Designing a nanobody against very short patch repair endonuclease

The target, an archaeal very short patch repair endonuclease: MVSRSPPASSPAVRKVMQGNKSKDTTPELHLRYALREAGFPGYRLHWRISDEEGRYVCRPDISYPGRKLAIFVHGCFWHRCQKCNLPMPKTNQEYWKDKFTRNQIRDSRKRSEIERLGWKVLVIWECELKNLQMDELVRSIPT

The starting nanobody, numbered sequentially like the target: QVQLVESGGGLVQPGRSLRLSCAASGHGVSINQMAWYRQAPGKQRELVASISVLSFTNYADSVKGRFTISRDNGKNTVYLQMNSLKPEDTAVYYCNVENTGYWGQGTQVTVSS

All structures and binding outcomes here are computed predictions, not laboratory measurements.

1. What does N32K+T57V do to the starting nanobody, our first parent? N32 in CDR1 hydrogen-bonds to the backbone of target strand residues V121 and V123 and rests against L122 and V123; T57 in CDR2 grazes target K83. Result: The candidate comes out far behind in the prediction, and the parent stays. No reliable pose emerges. Lysine probably cannot replace the short amide's backbone bonds.

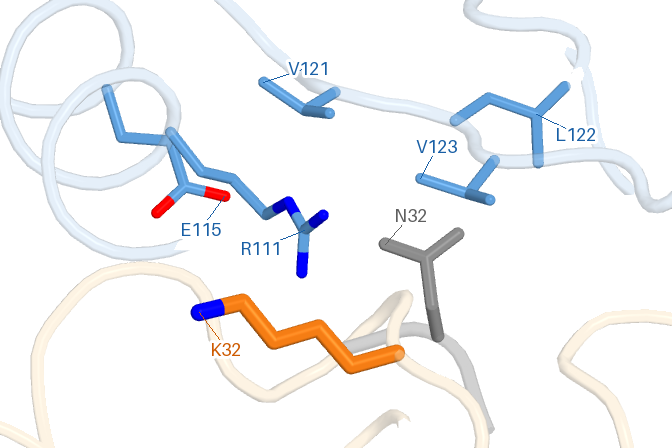
N32K near target V121, L122 and V123, with the old side chain gray, the new one orange and target residues blue. Dashes in these pictures mark polar contacts in a single prediction; some don't hold up in repeat predictions, and the text doesn't count them.

2. How about S30R+F56R? S30 in CDR1 hydrogen-bonds to target E115 and the V121 backbone; F56 in CDR2 lies against target K83, E128 and N131. Result: Predicted affinity decreases sharply. The pose shifts, and although R56 forms a salt bridge with target E136, R30 finds no lasting contact. The new charge pair apparently cannot repay the lost serine bonds.

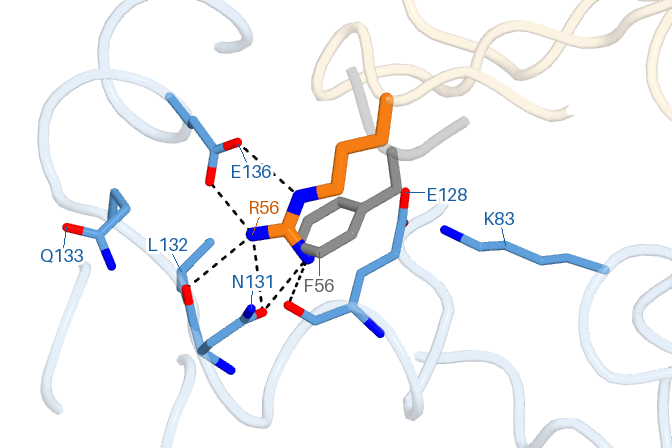
F56R near target K83, E128, N131 and E136.

3. What follows from N32V+V53M? N32 binds the target strand's backbone, while V53 in CDR2 touches target L122. Result: This is expected to be a much weaker binder. In a shifted pose, V32 meets target R111, V123 and W125, and M53 meets L122 and V123. Both N32 and S30 lose their bonds to the strand, suggesting that nonpolar contact is a poor substitute.

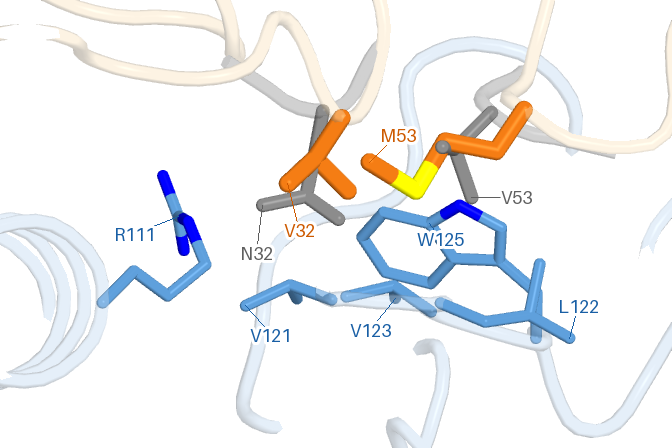
N32V+V53M near target L122, V123 and W125, with the parent overlaid on the new pose.

4. Where does S52N+N99R lead? S52 in CDR2 hydrogen-bonds to target E128; N99 in CDR3 brushes target helix residues S108 and R111. Result: The pair is predicted to be strongly deleterious. The pose is uncertain, so we can only guess that R99 repels target R111 or that N52 misplaces a bond.

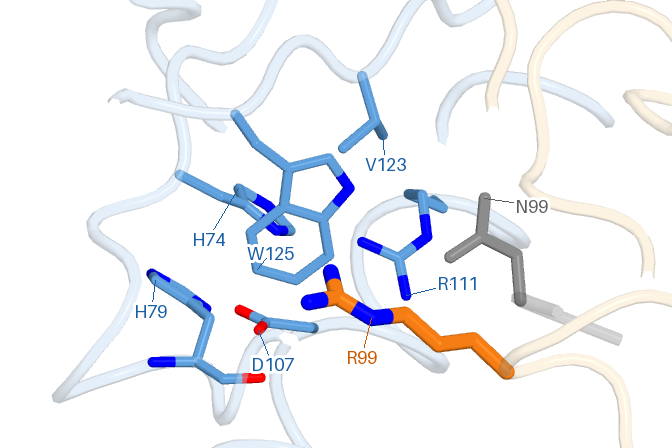
N99R near target D107, R111 and W125, overlaid on the parent's pose.

5. And N32G+N99Y? The first asparagine bonds to the target strand; the second only skims the target helix. Result: By the score, the candidate is far inferior. It has no dependable pose. Glycine lacks a side chain to bond with, a plausible cause, though tyrosine's bulk may also matter.

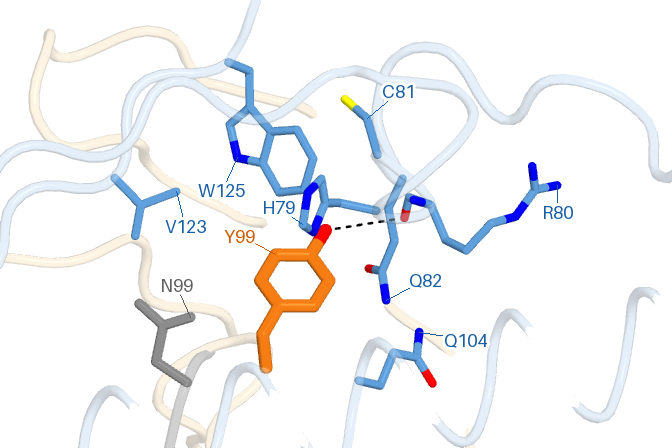
N99Y near target H79, Q82, Q104 and W125.

6. What happens with V29M+L54D? V29 in CDR1 grazes target E115, and L54 in CDR2 nestles against target I124, E128 and L137. Result: Predicted affinity falls steeply. No convincing pose is found. Aspartate would put a negative charge beside nonpolar side chains and a glutamate, probably a poor match.

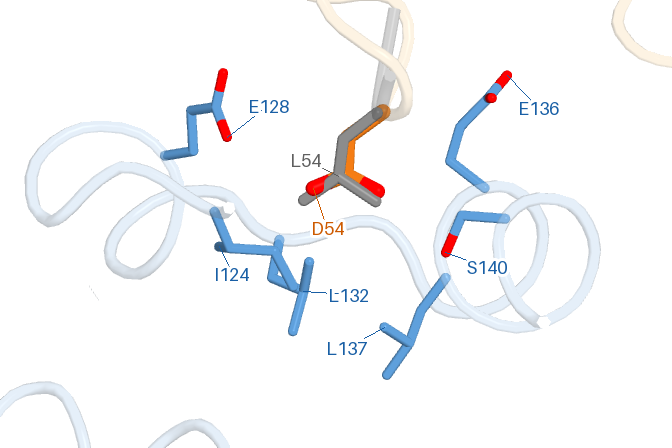
L54D near target I124, E128 and L137, overlaid on the parent's pose.

7. How does N58G+E98W fare? N58 in CDR2 leans on target K83; E98 in CDR3 has no consistent partner. Result: The candidate comes out ahead in the prediction and becomes the parent. W98 packs against target H74, H79, Q82 and W125 and hydrogen-bonds to the H79 backbone. G58 hardly reaches K83, while binder Q33 and L47 gain contacts. The large indole ring probably fills unused space, though neither mutation is tested alone.

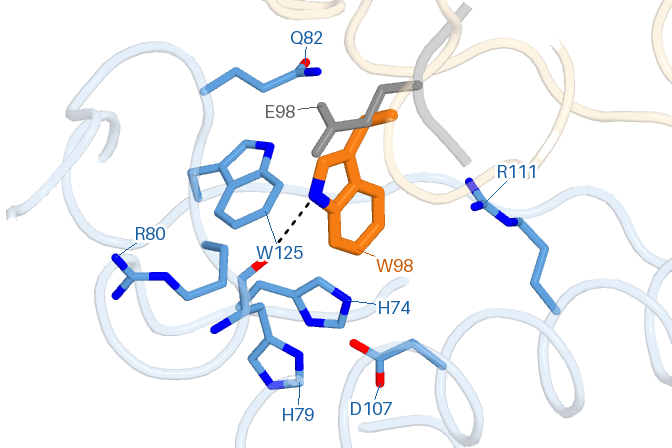
E98W near target H74, H79, Q82 and W125.

8. What about L54A+S55R on this parent? L54 sits against target I124, E128 and L137; its neighbor S55 now just brushes target E136. Result: Predicted affinity decreases, and the parent stays. R55 forms a salt bridge with E136, but A54 only skims the target, and W98 loses its hydrogen bond. The leucine's packing may be worth more than the charge pair.

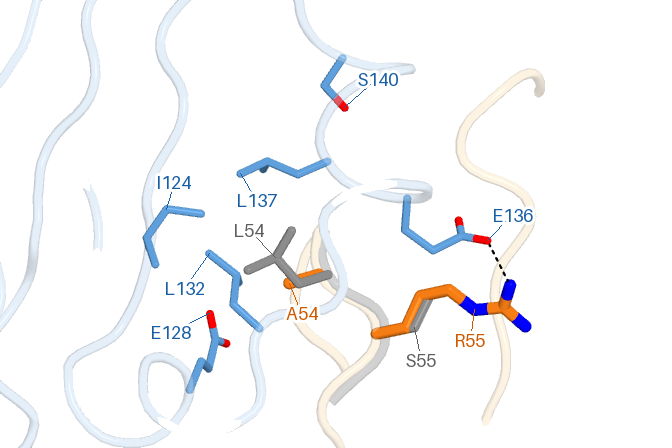
L54A+S55R near target I124, E128, E136 and L137.

9. What comes of S30N+W98E? S30 bonds to target E115 and V121; W98 lies among target H74, H79, Q82 and W125. Result: A much weaker binder is expected. N30 keeps the V121 backbone bond but loses E115, and E98 makes only glancing contact. Both losses probably count.

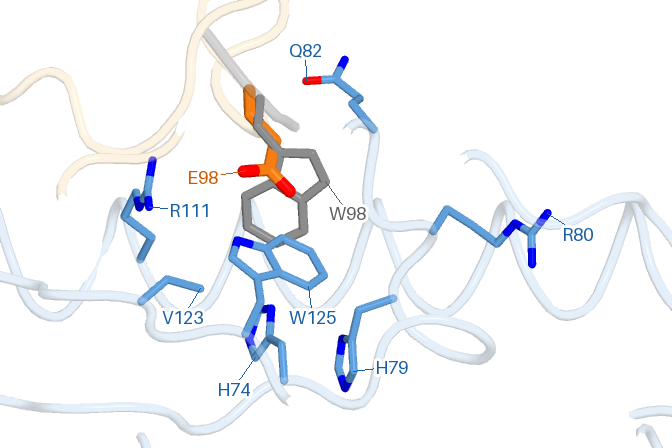
W98E near target H79, Q82, R111 and W125.

10. How does S55Q+F56N compare? S55 is at the edge of target E136, and F56 covers target K83, E128 and N131. Result: Superior by the score, this candidate is the new parent. Q55 rests on E136, N56 hydrogen-bonds to E128, and binder Q33 trades its bonds to target K83 and W125 for one to the Q82 backbone. Neutral amides seem to suit this acidic patch, though the credit cannot be divided.

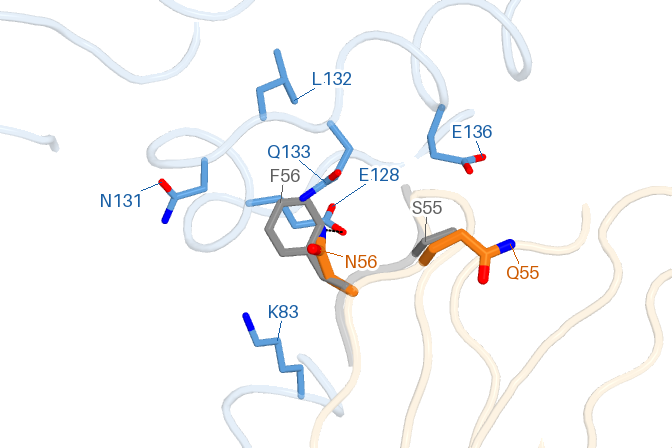
S55Q+F56N near target K83, E128, N131 and E136.

11. What do we get from S30W+W98T? S30 holds target E115 and V121, while W98 spans target H74, H79, Q82 and W125. Result: The candidate falls far behind in the prediction. W30 touches V121 without hydrogen bonds, and N32 loses its V121 bond too. T98 bonds to Q82 and touches W125 but seems too small to reach the histidines.

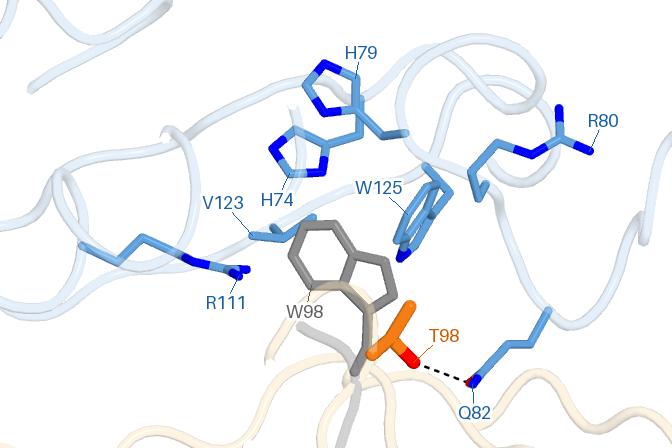
W98T near target H74, H79, Q82 and W125.

12. What is the effect of S30K+N32L? Both original residues hydrogen-bond to the target strand's backbone. Result: The mutations are predicted to be highly deleterious. No pose can be trusted, possibly because both short polar anchors disappear together.

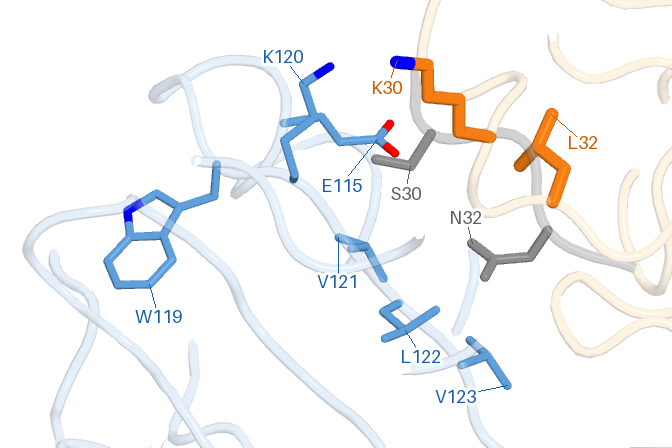
S30K+N32L near target E115, V121 and V123, overlaid on the parent's pose.

13. And N32Y+T100N? N32 bonds to target V121 and V123; T100 in CDR3 grazes target R111. Result: Predicted affinity drops a long way. Y32 bonds to R111 instead, N100 has no stable partner, and S30 loses its bonds to target E115 and V121. The ring may push CDR1 off the strand.

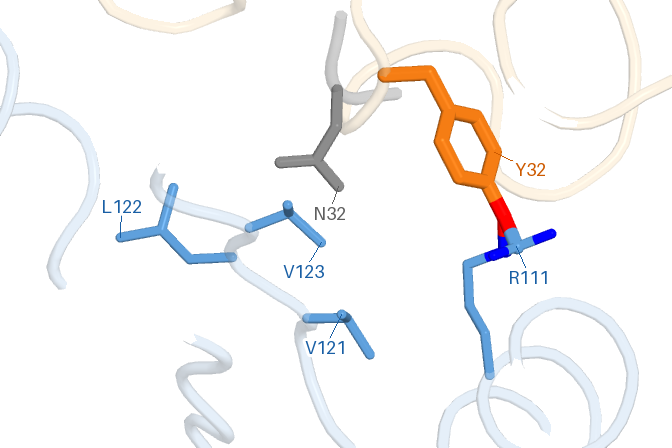
N32Y near target R111, V121 and V123.

14. How does G28N+G58V turn out? G28 in CDR1 brushes target E115, and G58 brushes target K83. Result: It is far inferior by the score. V58 meets target Q82 and K83 and N28 holds nothing, while the pose shifts and S30's hydrogen bonds break. Either glycine may supply needed room or backbone flexibility.

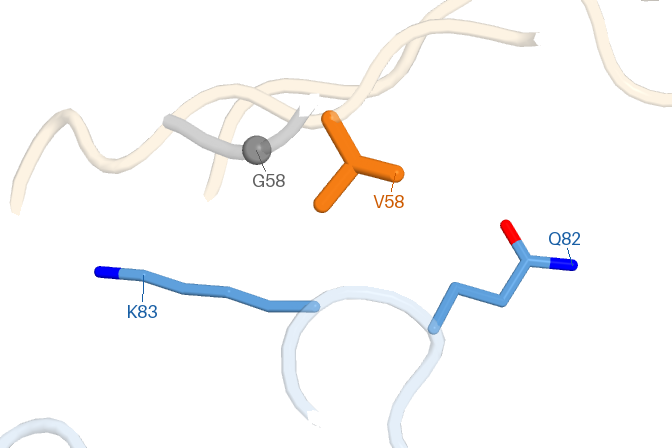
G58V near target Q82 and K83.

15. What does T57D+N99Y bring? T57 skims target K83; N99 now hydrogen-bonds to the target Q104 backbone and, through its own backbone, to target R111. Result: We expect a far weaker binder from the prediction. Without a reliable pose the cause is unclear, though tyrosine may not fit where asparagine does.

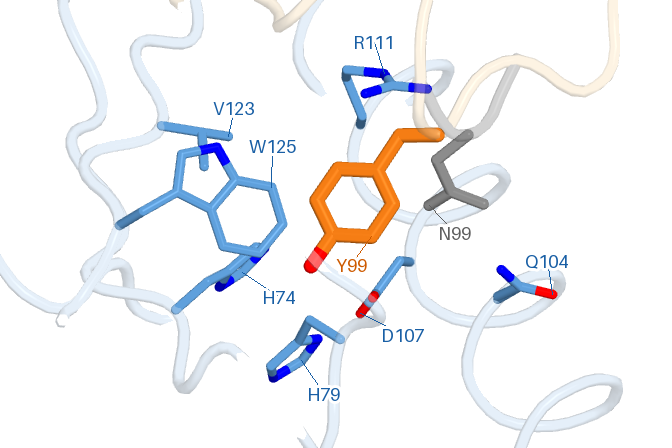
N99Y near target Q104, D107 and R111, overlaid on the parent's pose.

16. What about Q33R+N56F? Q33 in CDR1 bonds to the target Q82 backbone and touches target W125; N56 bonds to target E128. Result: The prediction puts this candidate far behind. R33 forms a salt bridge with E128 and F56 regains its old contacts, but binder residues 33, 35 and 50 lose interactions with Q82. Phenylalanine served in earlier parents, so arginine is the likelier cause.

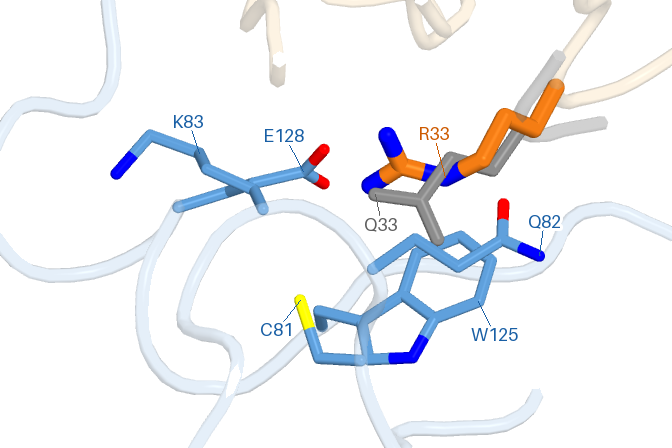
Q33R near target Q82, W125 and E128.

17. Where does L54R+N99R take us? L54 now contacts target I124, E128 and E136; N99 bonds to target Q104 and R111. Result: Predicted affinity decreases greatly. No credible pose appears. Despite the nearby glutamates, R54 may fit poorly against I124, and R99 may repel R111.

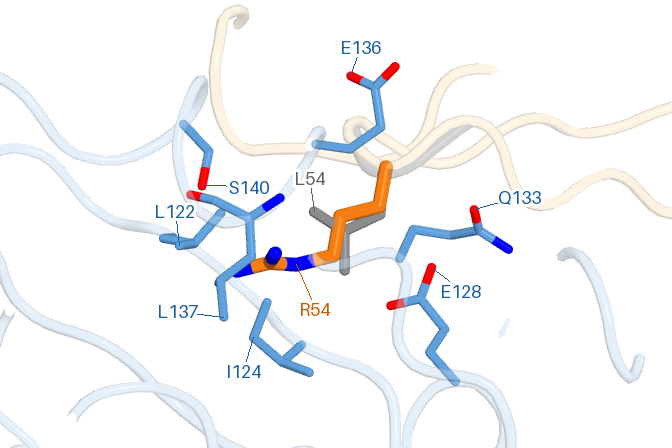
L54R near target I124, E128 and E136, overlaid on the parent's pose.

The best design is candidate 10, carrying S55Q+F56N+N58G+E98W. It comes out ahead of the start in the prediction, with a confidently modelled interface.

Its sequence: QVQLVESGGGLVQPGRSLRLSCAASGHGVSINQMAWYRQAPGKQRELVASISVLQNTGYADSVKGRFTISRDNGKNTVYLQMNSLKPEDTAVYYCNVWNTGYWGQGTQVTVSS

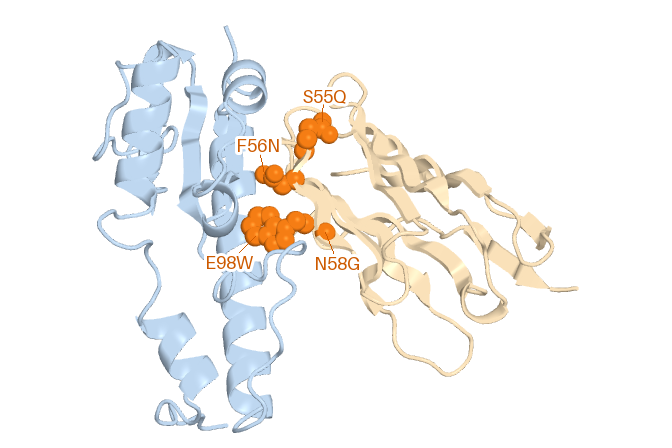
The final complex, with the target pale blue, the nanobody pale orange and the mutated side chains as orange spheres.

What does this target want from a binder? Since mutations came in pairs, each preference is an inference. The predictions favor short polar side chains, S30 and N32, bonding to the target's V121 to V123 backbone, with S30 also holding target E115. They favor a large aromatic, W98, among target H74, H79, Q82 and W125, and a small amide, N99, beside target Q104 and R111. Binder Q33, A35, Y37, L47, S50 and N96 gather around target Q82, with glycine at nearby position 58. In CDR2, the favored arrangement is nonpolar L54 against target I124, with neutral polar S52, Q55 and N56 facing target E128 and E136.

The predictions disfavor replacing S30 or N32, shrinking or charging positions 54 and 98, and enlarging N99. They also caution against trading these contacts for salt bridges: every candidate that gains one through a new arginine comes out behind.